Minibinder variants against a HicB family antitoxin

The target is a type II toxin-antitoxin system HicB family antitoxin from Flavobacteriales.

Target sequence: MKKIKVTVRKENGVFWGNTENIEGIVVAEGKNLEELKKNMQEAFAFHLEECEKDKDWDFVNRYKKGVDFVYEIALDGISQQLPELNMSELARRISISPVMMRKYASGKSKASEKRLLEIQNGIRTIGNELSQITLL

Starting binder sequence: DDDDAKVLFLALSKDGKVAVIFKDKNGRKQRVKFLYKDGEVYPLDDEEKFRQVLDQVLELIEDALNR

The predicted pose of the binder on its target:
Amino acid sequence: MKKIKVTVRKENGVFWGNTENIEGIVVAEGKNLEELKKNMQEAFAFHLEECEKDKDWDFVNRYKKGVDFVYEIALDGISQQLPELNMSELARRISISPVMMRKYASGKSKASEKRLLEIQNGIRTIGNELSQITLL
Amino acid sequence: DDDDAKVLFLALSKDGKVAVIFKDKNGRKQRVKFLYKDGEVYPLDDEEKFRQVLDQVLELIEDALNR
Repeated sequence: MKKIKVTVRKENGVFWGNTENIEGIVVAEGKNLEELKKNMQEAFAFHLEECEKDKDWDFVNRYKKGVDFVYEIALDGISQQLPELNMSELARRISISPVMMRKYASGKSKASEKRLLEIQNGIRTIGNELSQITLL
Repeated sequence: DDDDAKVLFLALSKDGKVAVIFKDKNGRKQRVKFLYKDGEVYPLDDEEKFRQVLDQVLELIEDALNR
């Protein structure tokens, strides 16, 4: 089974994914990550059908036994939208290296789906704690 | 708000062929083929469908290539 890397970005409420390590490019969108994954599978299957019609047997044979999509999500921009969020303290709370968190936030590294869920849970925990602050 | 053909996905082959699935204004999935060459896109089959999604297709390809 061949692994295909898919870079995912969220822009204007829409998730976009593009393949990184194949000849050519497959691009798909979805309203959430689950829909994006479904649409990427459909898009790649459609691409294989077109390659078959064009007799691009090198491409078809390379992927005919199946594909394992590996999704990597870009987190760049979150620091710009929420400057009050201390990314180093978030990293410490969820046991992620502050260096790696800064790389995710700047776009120099992309987070796996598992890592993204960990970051999201940490952010939600902070949000819940903030909502419970009482000053009087 | 009914100018609303929306690209769902596309595939750019190594020879410049682009296959696109889009949702038309009635919510129906449509297919169209383009050629991408030298930063431009050209119709390969349905010119009316081409015109509906031309700008979106070019933007998506350029965004993907510039990553």

All structures and binding effects here are computed rather than measured, and may be mistaken.

The first variant makes the mutations A11T and K14I in the starting template. Binder A11 rests against target H47, and binder K14 forms salt bridges with target E23 and D56. Introducing the pair leaves predicted affinity about unchanged. T11 hydrogen bonds to H47 and touches target V26, while I14 loses the bridges, so gain and loss may cancel.

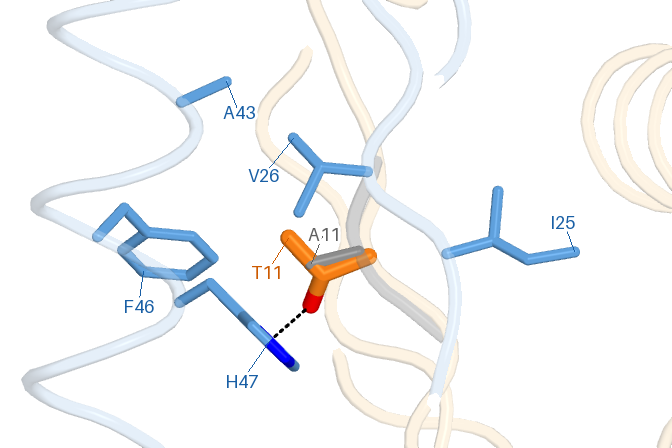
A11T near target V26 and H47, with the old side chain gray, the new one orange and target residues blue. In every panel, a dashed line is a polar contact in that particular model; the text goes by what most predictions agree on, which may be fewer bonds.

Next come F9W and A64H. Binder F9, on the first strand, contacts target A28, E42, A43 and F46; helical A64 touches target N18 and I25. Relative to the template, predicted binding holds steady. W9 gives up F46 and H64 trades I25 for target V27, so the extra bulk seems to bring no net benefit.

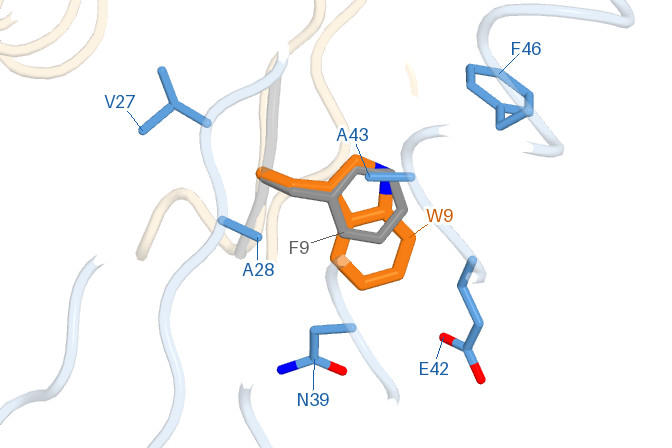
F9W beside target A28, E42, A43 and F46.

K6R alters the binder lysine paired with target E29, and L65Y a leucine against target I25. This variant is predicted to bind much like the template. Y65 keeps its contact, R6 only grazes E29, and binder K29 loses its salt bridge to target E42. Neither ion pair looks essential.

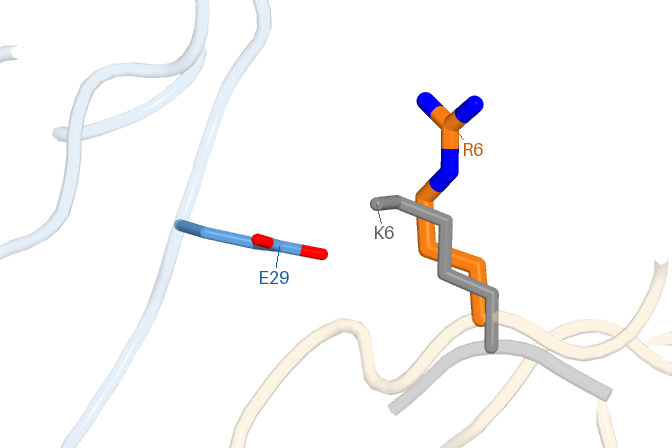
K6R beside target E29.

S13Y and R67F replace binder residues with only glancing contacts, S13 to target G24 and H47, and R67 to target R9. In this model, they appear to leave the binder worse at binding. No reliable bound arrangement emerges, so contacts cannot explain the loss.

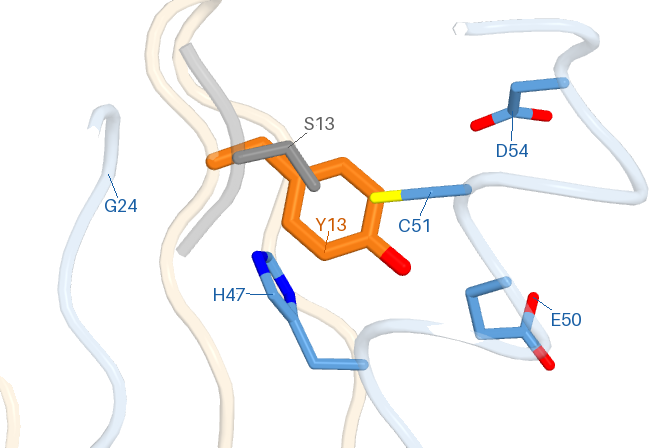
S13Y near target G24, H47 and E50.

L54R and L60I lie in the binder's helix, where L54 has no lasting target contact and L60 leans on target W16. With both in place, the binder is predicted to outperform the template. I60 reaches target V27 as well as W16, while R54 stays unengaged. Branched isoleucine may fit this hydrophobic patch better, though some packing on target I25 and N18 is lost and neither mutation is tested alone. This variant becomes the template.

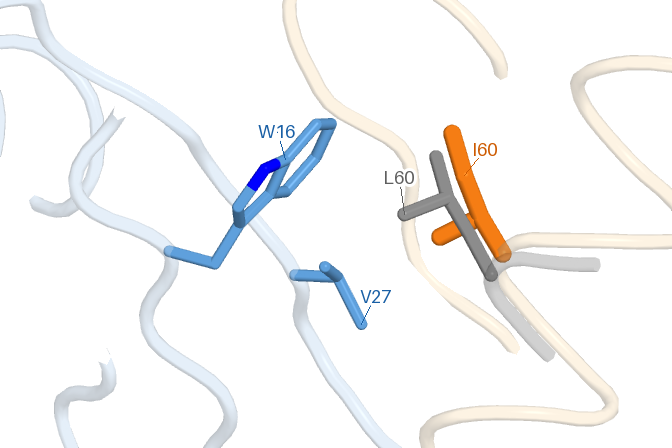
L60I with target W16 and V27.

L10Y changes a binder residue that packs against target V27 and shares a backbone hydrogen bond with it; K17R changes a salt-bridge partner of target D54. For predicted binding, the pair is detrimental. Y10 adds target I25 and R17 adds target D56, but binder I60 and A64 lose V27 and I25, respectively. The ring may crowd the helix away.

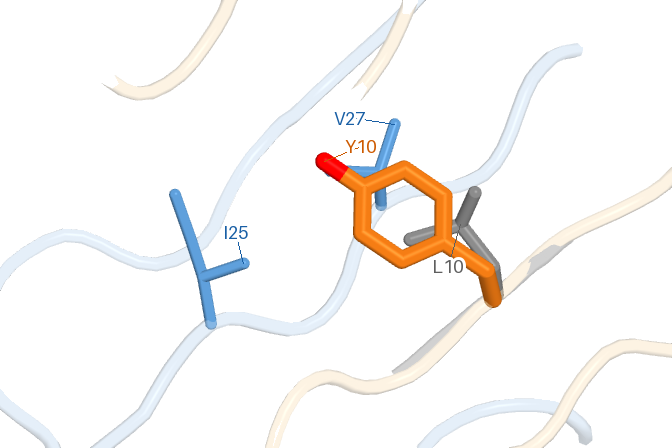
L10Y with target I25 and V27.

D1S, at the binder's N terminus, and F50A, in its helix, replace residues without steady target contacts. Introducing them increases predicted affinity. Neither new residue engages the target, so the contacts offer no explanation. Both mutations join the template.

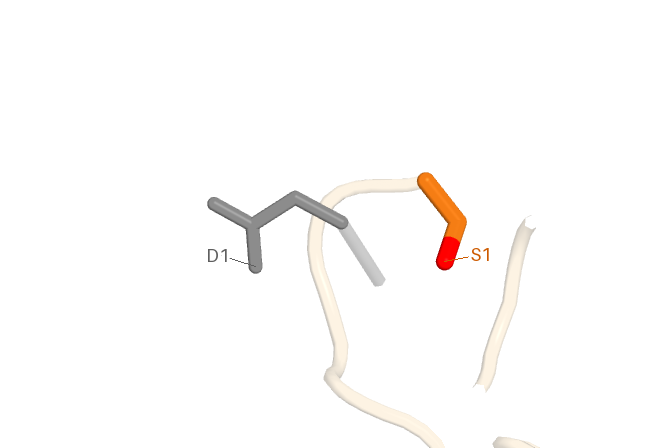
D1S, with the old binder overlaid on the new pose and no target residue near enough to draw.

K6E reverses the binder charge facing target E29, and A19R enlarges a second-strand alanine lying against target F46 and E50. Relative to the template, modelled binding deteriorates. R19 gains a salt bridge to target D54, but E6 sits near a like charge and the binder's helix loses target I25. Repulsion, crowding or both could be responsible.

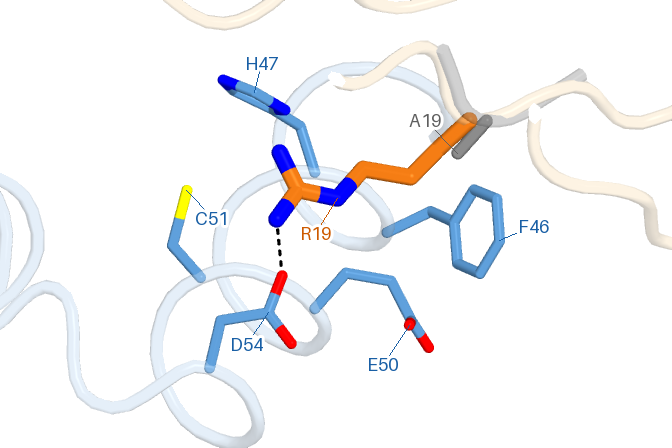
A19R near target F46, E50 and D54.

L10M and A19M put methionine at the binder sites touching target V27 and target F46 and E50, respectively. The variant is a weaker predicted binder than the template. M10 keeps its backbone bond but no longer packs against V27, and M19 gains no partners. The flexible chains may fit less snugly.

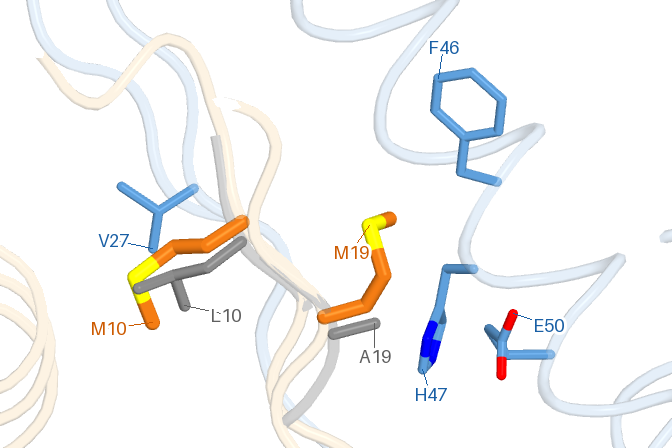
L10M and A19M with target V27, F46 and E50.

K14Q and R67D affect binder loops. K14 pairs with target E23, while R67 hydrogen bonds to target N18 and lies against the like-charged target R9. In the model, these mutations appear to weaken binding. D67 forms a salt bridge with R9, but the N18 bond and E23 bridge disappear. Since the K14I variant tolerated losing that bridge, R67D may be the costlier change.

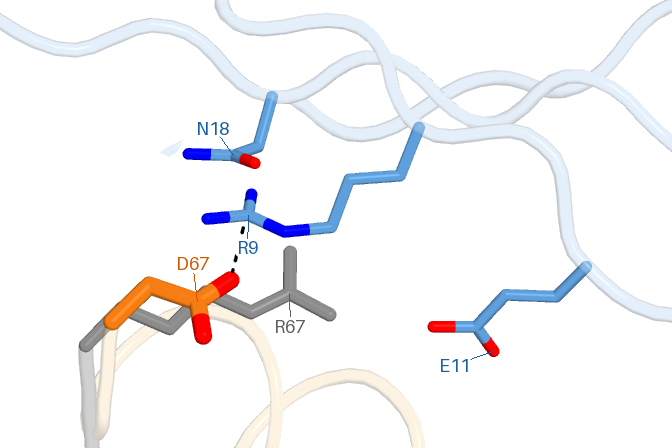
R67D near target R9, E11 and N18.

L10F and I21L alter the binder's contacts with target V27 and F46, respectively. With these in place, the binder is expected to underperform the template. F10 retains V27 and binder R31 gains a salt bridge to target E49, but L21 has no steady partner and binder A64 leaves target I25. The lost packing may outweigh the new bridge.

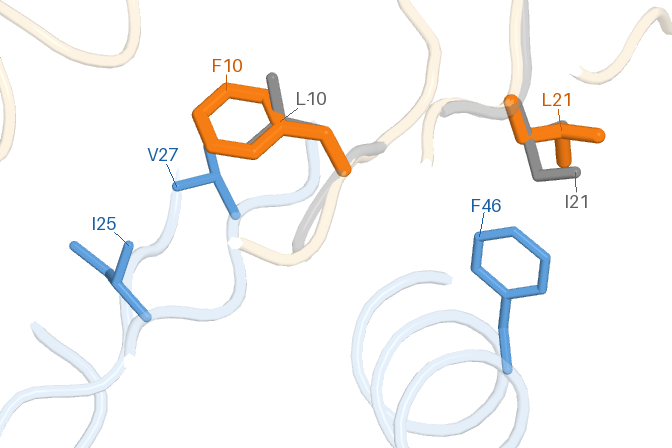
L10F and I21L with target I25, V27 and F46.

A19P replaces the binder alanine against target F46 and E50, and Q30R a third-strand residue with no stable target contact. As far as computed binding goes, the combination is unfavorable. P19 keeps the same neighbors, R30 stays unengaged, and binder R31 again reaches target E49. The contacts do not explain this, though proline, lacking an amide hydrogen, may disturb the strand.

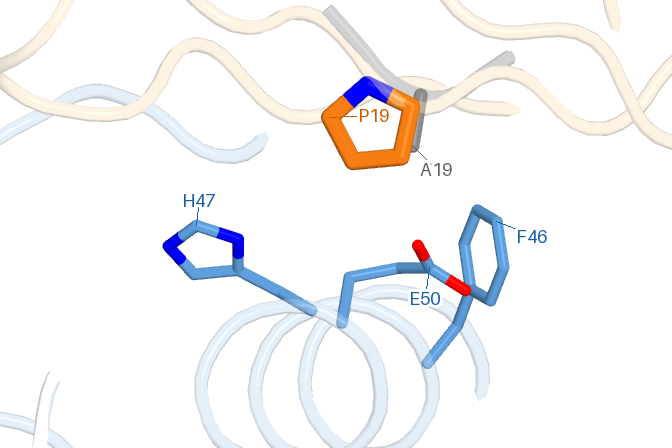
A19P beside target F46, H47 and E50.

F9V shrinks the binder ring that spans target A28, E42, A43 and F46, while K29Y replaces the lysine paired with E42. Introducing both greatly decreases predicted affinity. V9 touches only A43, and Y29 makes no lasting contact. Losing packing and charge pairing together around E42 is a plausible cause.

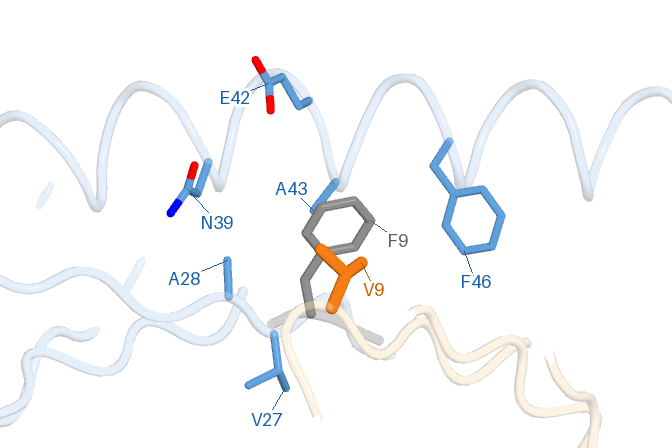
F9V near target A28, E42, A43 and F46.

F9G removes that same ring entirely, and I21L changes the binder isoleucine against target F46. Relative to the template, predicted binding improves greatly. G9 only skims the target, L21 settles against target E42, binder L8 meets target N39, and binder R31 pairs with target E49, although the helix loses target I25. I21L fared poorly alongside L10F, so glycine may make room for leucine and a closer fit, but neither mutation is isolated. Both enter the template.

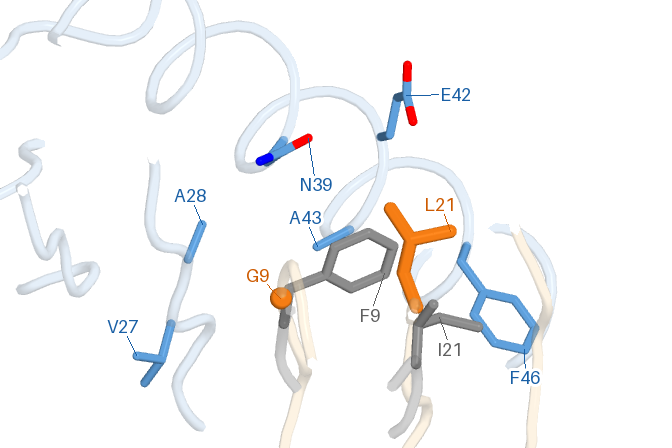
F9G and I21L with target N39, E42, A43 and F46.

K6M removes the binder charge paired with target E29, and L21M changes the leucine against target E42. This variant is about level with the template in predicted binding. M21 adds target A43, while M6 scarcely reaches E29 and binder L8 loses target N39. The E29 bridge again looks dispensable, and the template stays.

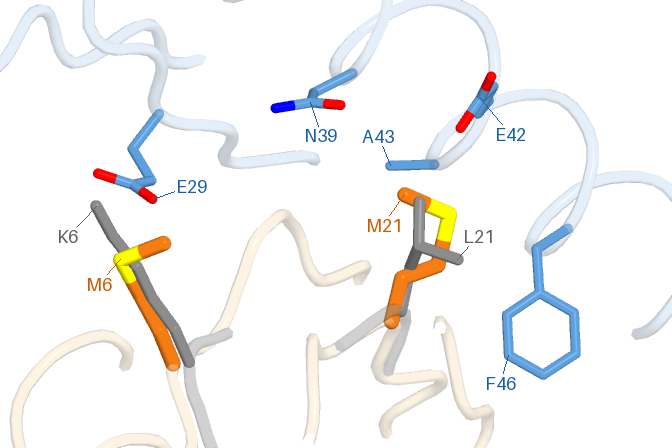
L21M and K6M with target E29, E42 and A43.

G9N restores a side chain where the binder skims target V27, A28 and A43; L10F changes the residue backbone-bonded to V27. In this model, the pair appears to leave binding poorer. N9 packs against A28 and A43, and F10 against V27, yet packing on target N39, F46 and D54 is reduced elsewhere. Added bulk may prop the surfaces apart.

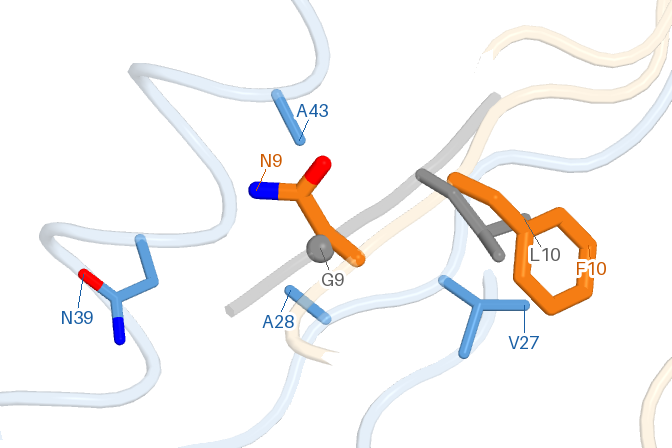
L10F and G9N with target V27, A28, N39 and A43.

L12G strips the binder side chain lying on target I25, and K33Y replaces a salt-bridge partner of target E50. With both in place, the binder falls behind the template in predicted affinity. G12 keeps its backbone bond, Y33 hydrogen bonds to target D54, and binder A11 and S13 bond to target H47. These gains apparently cannot replace the lost packing and ion pair.

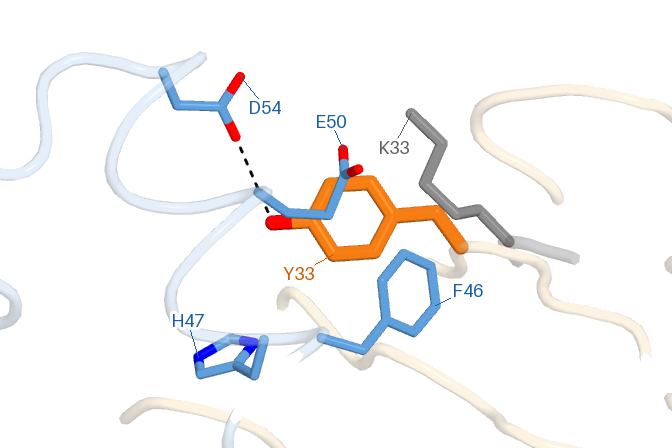
K33Y near target F46, E50 and D54.

The best design overall carries D1S, F9G, I21L, F50A, L54R and L60I, and is predicted to bind far better than the start, with a confidently modelled interface.

Final binder sequence: SDDDAKVLGLALSKDGKVAVLFKDKNGRKQRVKFLYKDGEVYPLDDEEKARQVRDQVLEIIEDALNR

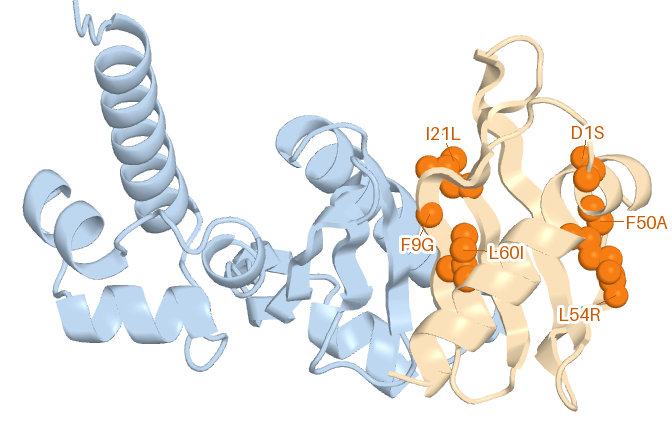
The final complex, with the target pale blue, the binder pale orange and side chains that differ from the start as orange spheres.

The predictions favor a binder strand whose L8, L10 and L12 form backbone hydrogen bonds with target E29, V27 and I25. They prefer leucine at binder positions 10 and 12, glycine at 9 combined with leucine or methionine at 21, and a small alanine at 19 against target F46. Isoleucine at binder position 60 covers target W16 and V27. Positive binder residues K17, K29, R31 and K33 complement D54, E42, E49 and E50 on the target's acidic helical face, while the charges at binder positions 6 and 14 seem less important.

The predictions disfavor aromatics or methionine at binder position 10, long side chains or proline at 19, valine or asparagine at 9, glycine at 12, and tyrosine at 29 or 33. Because every mutation comes with a partner, each single-position preference remains an inference.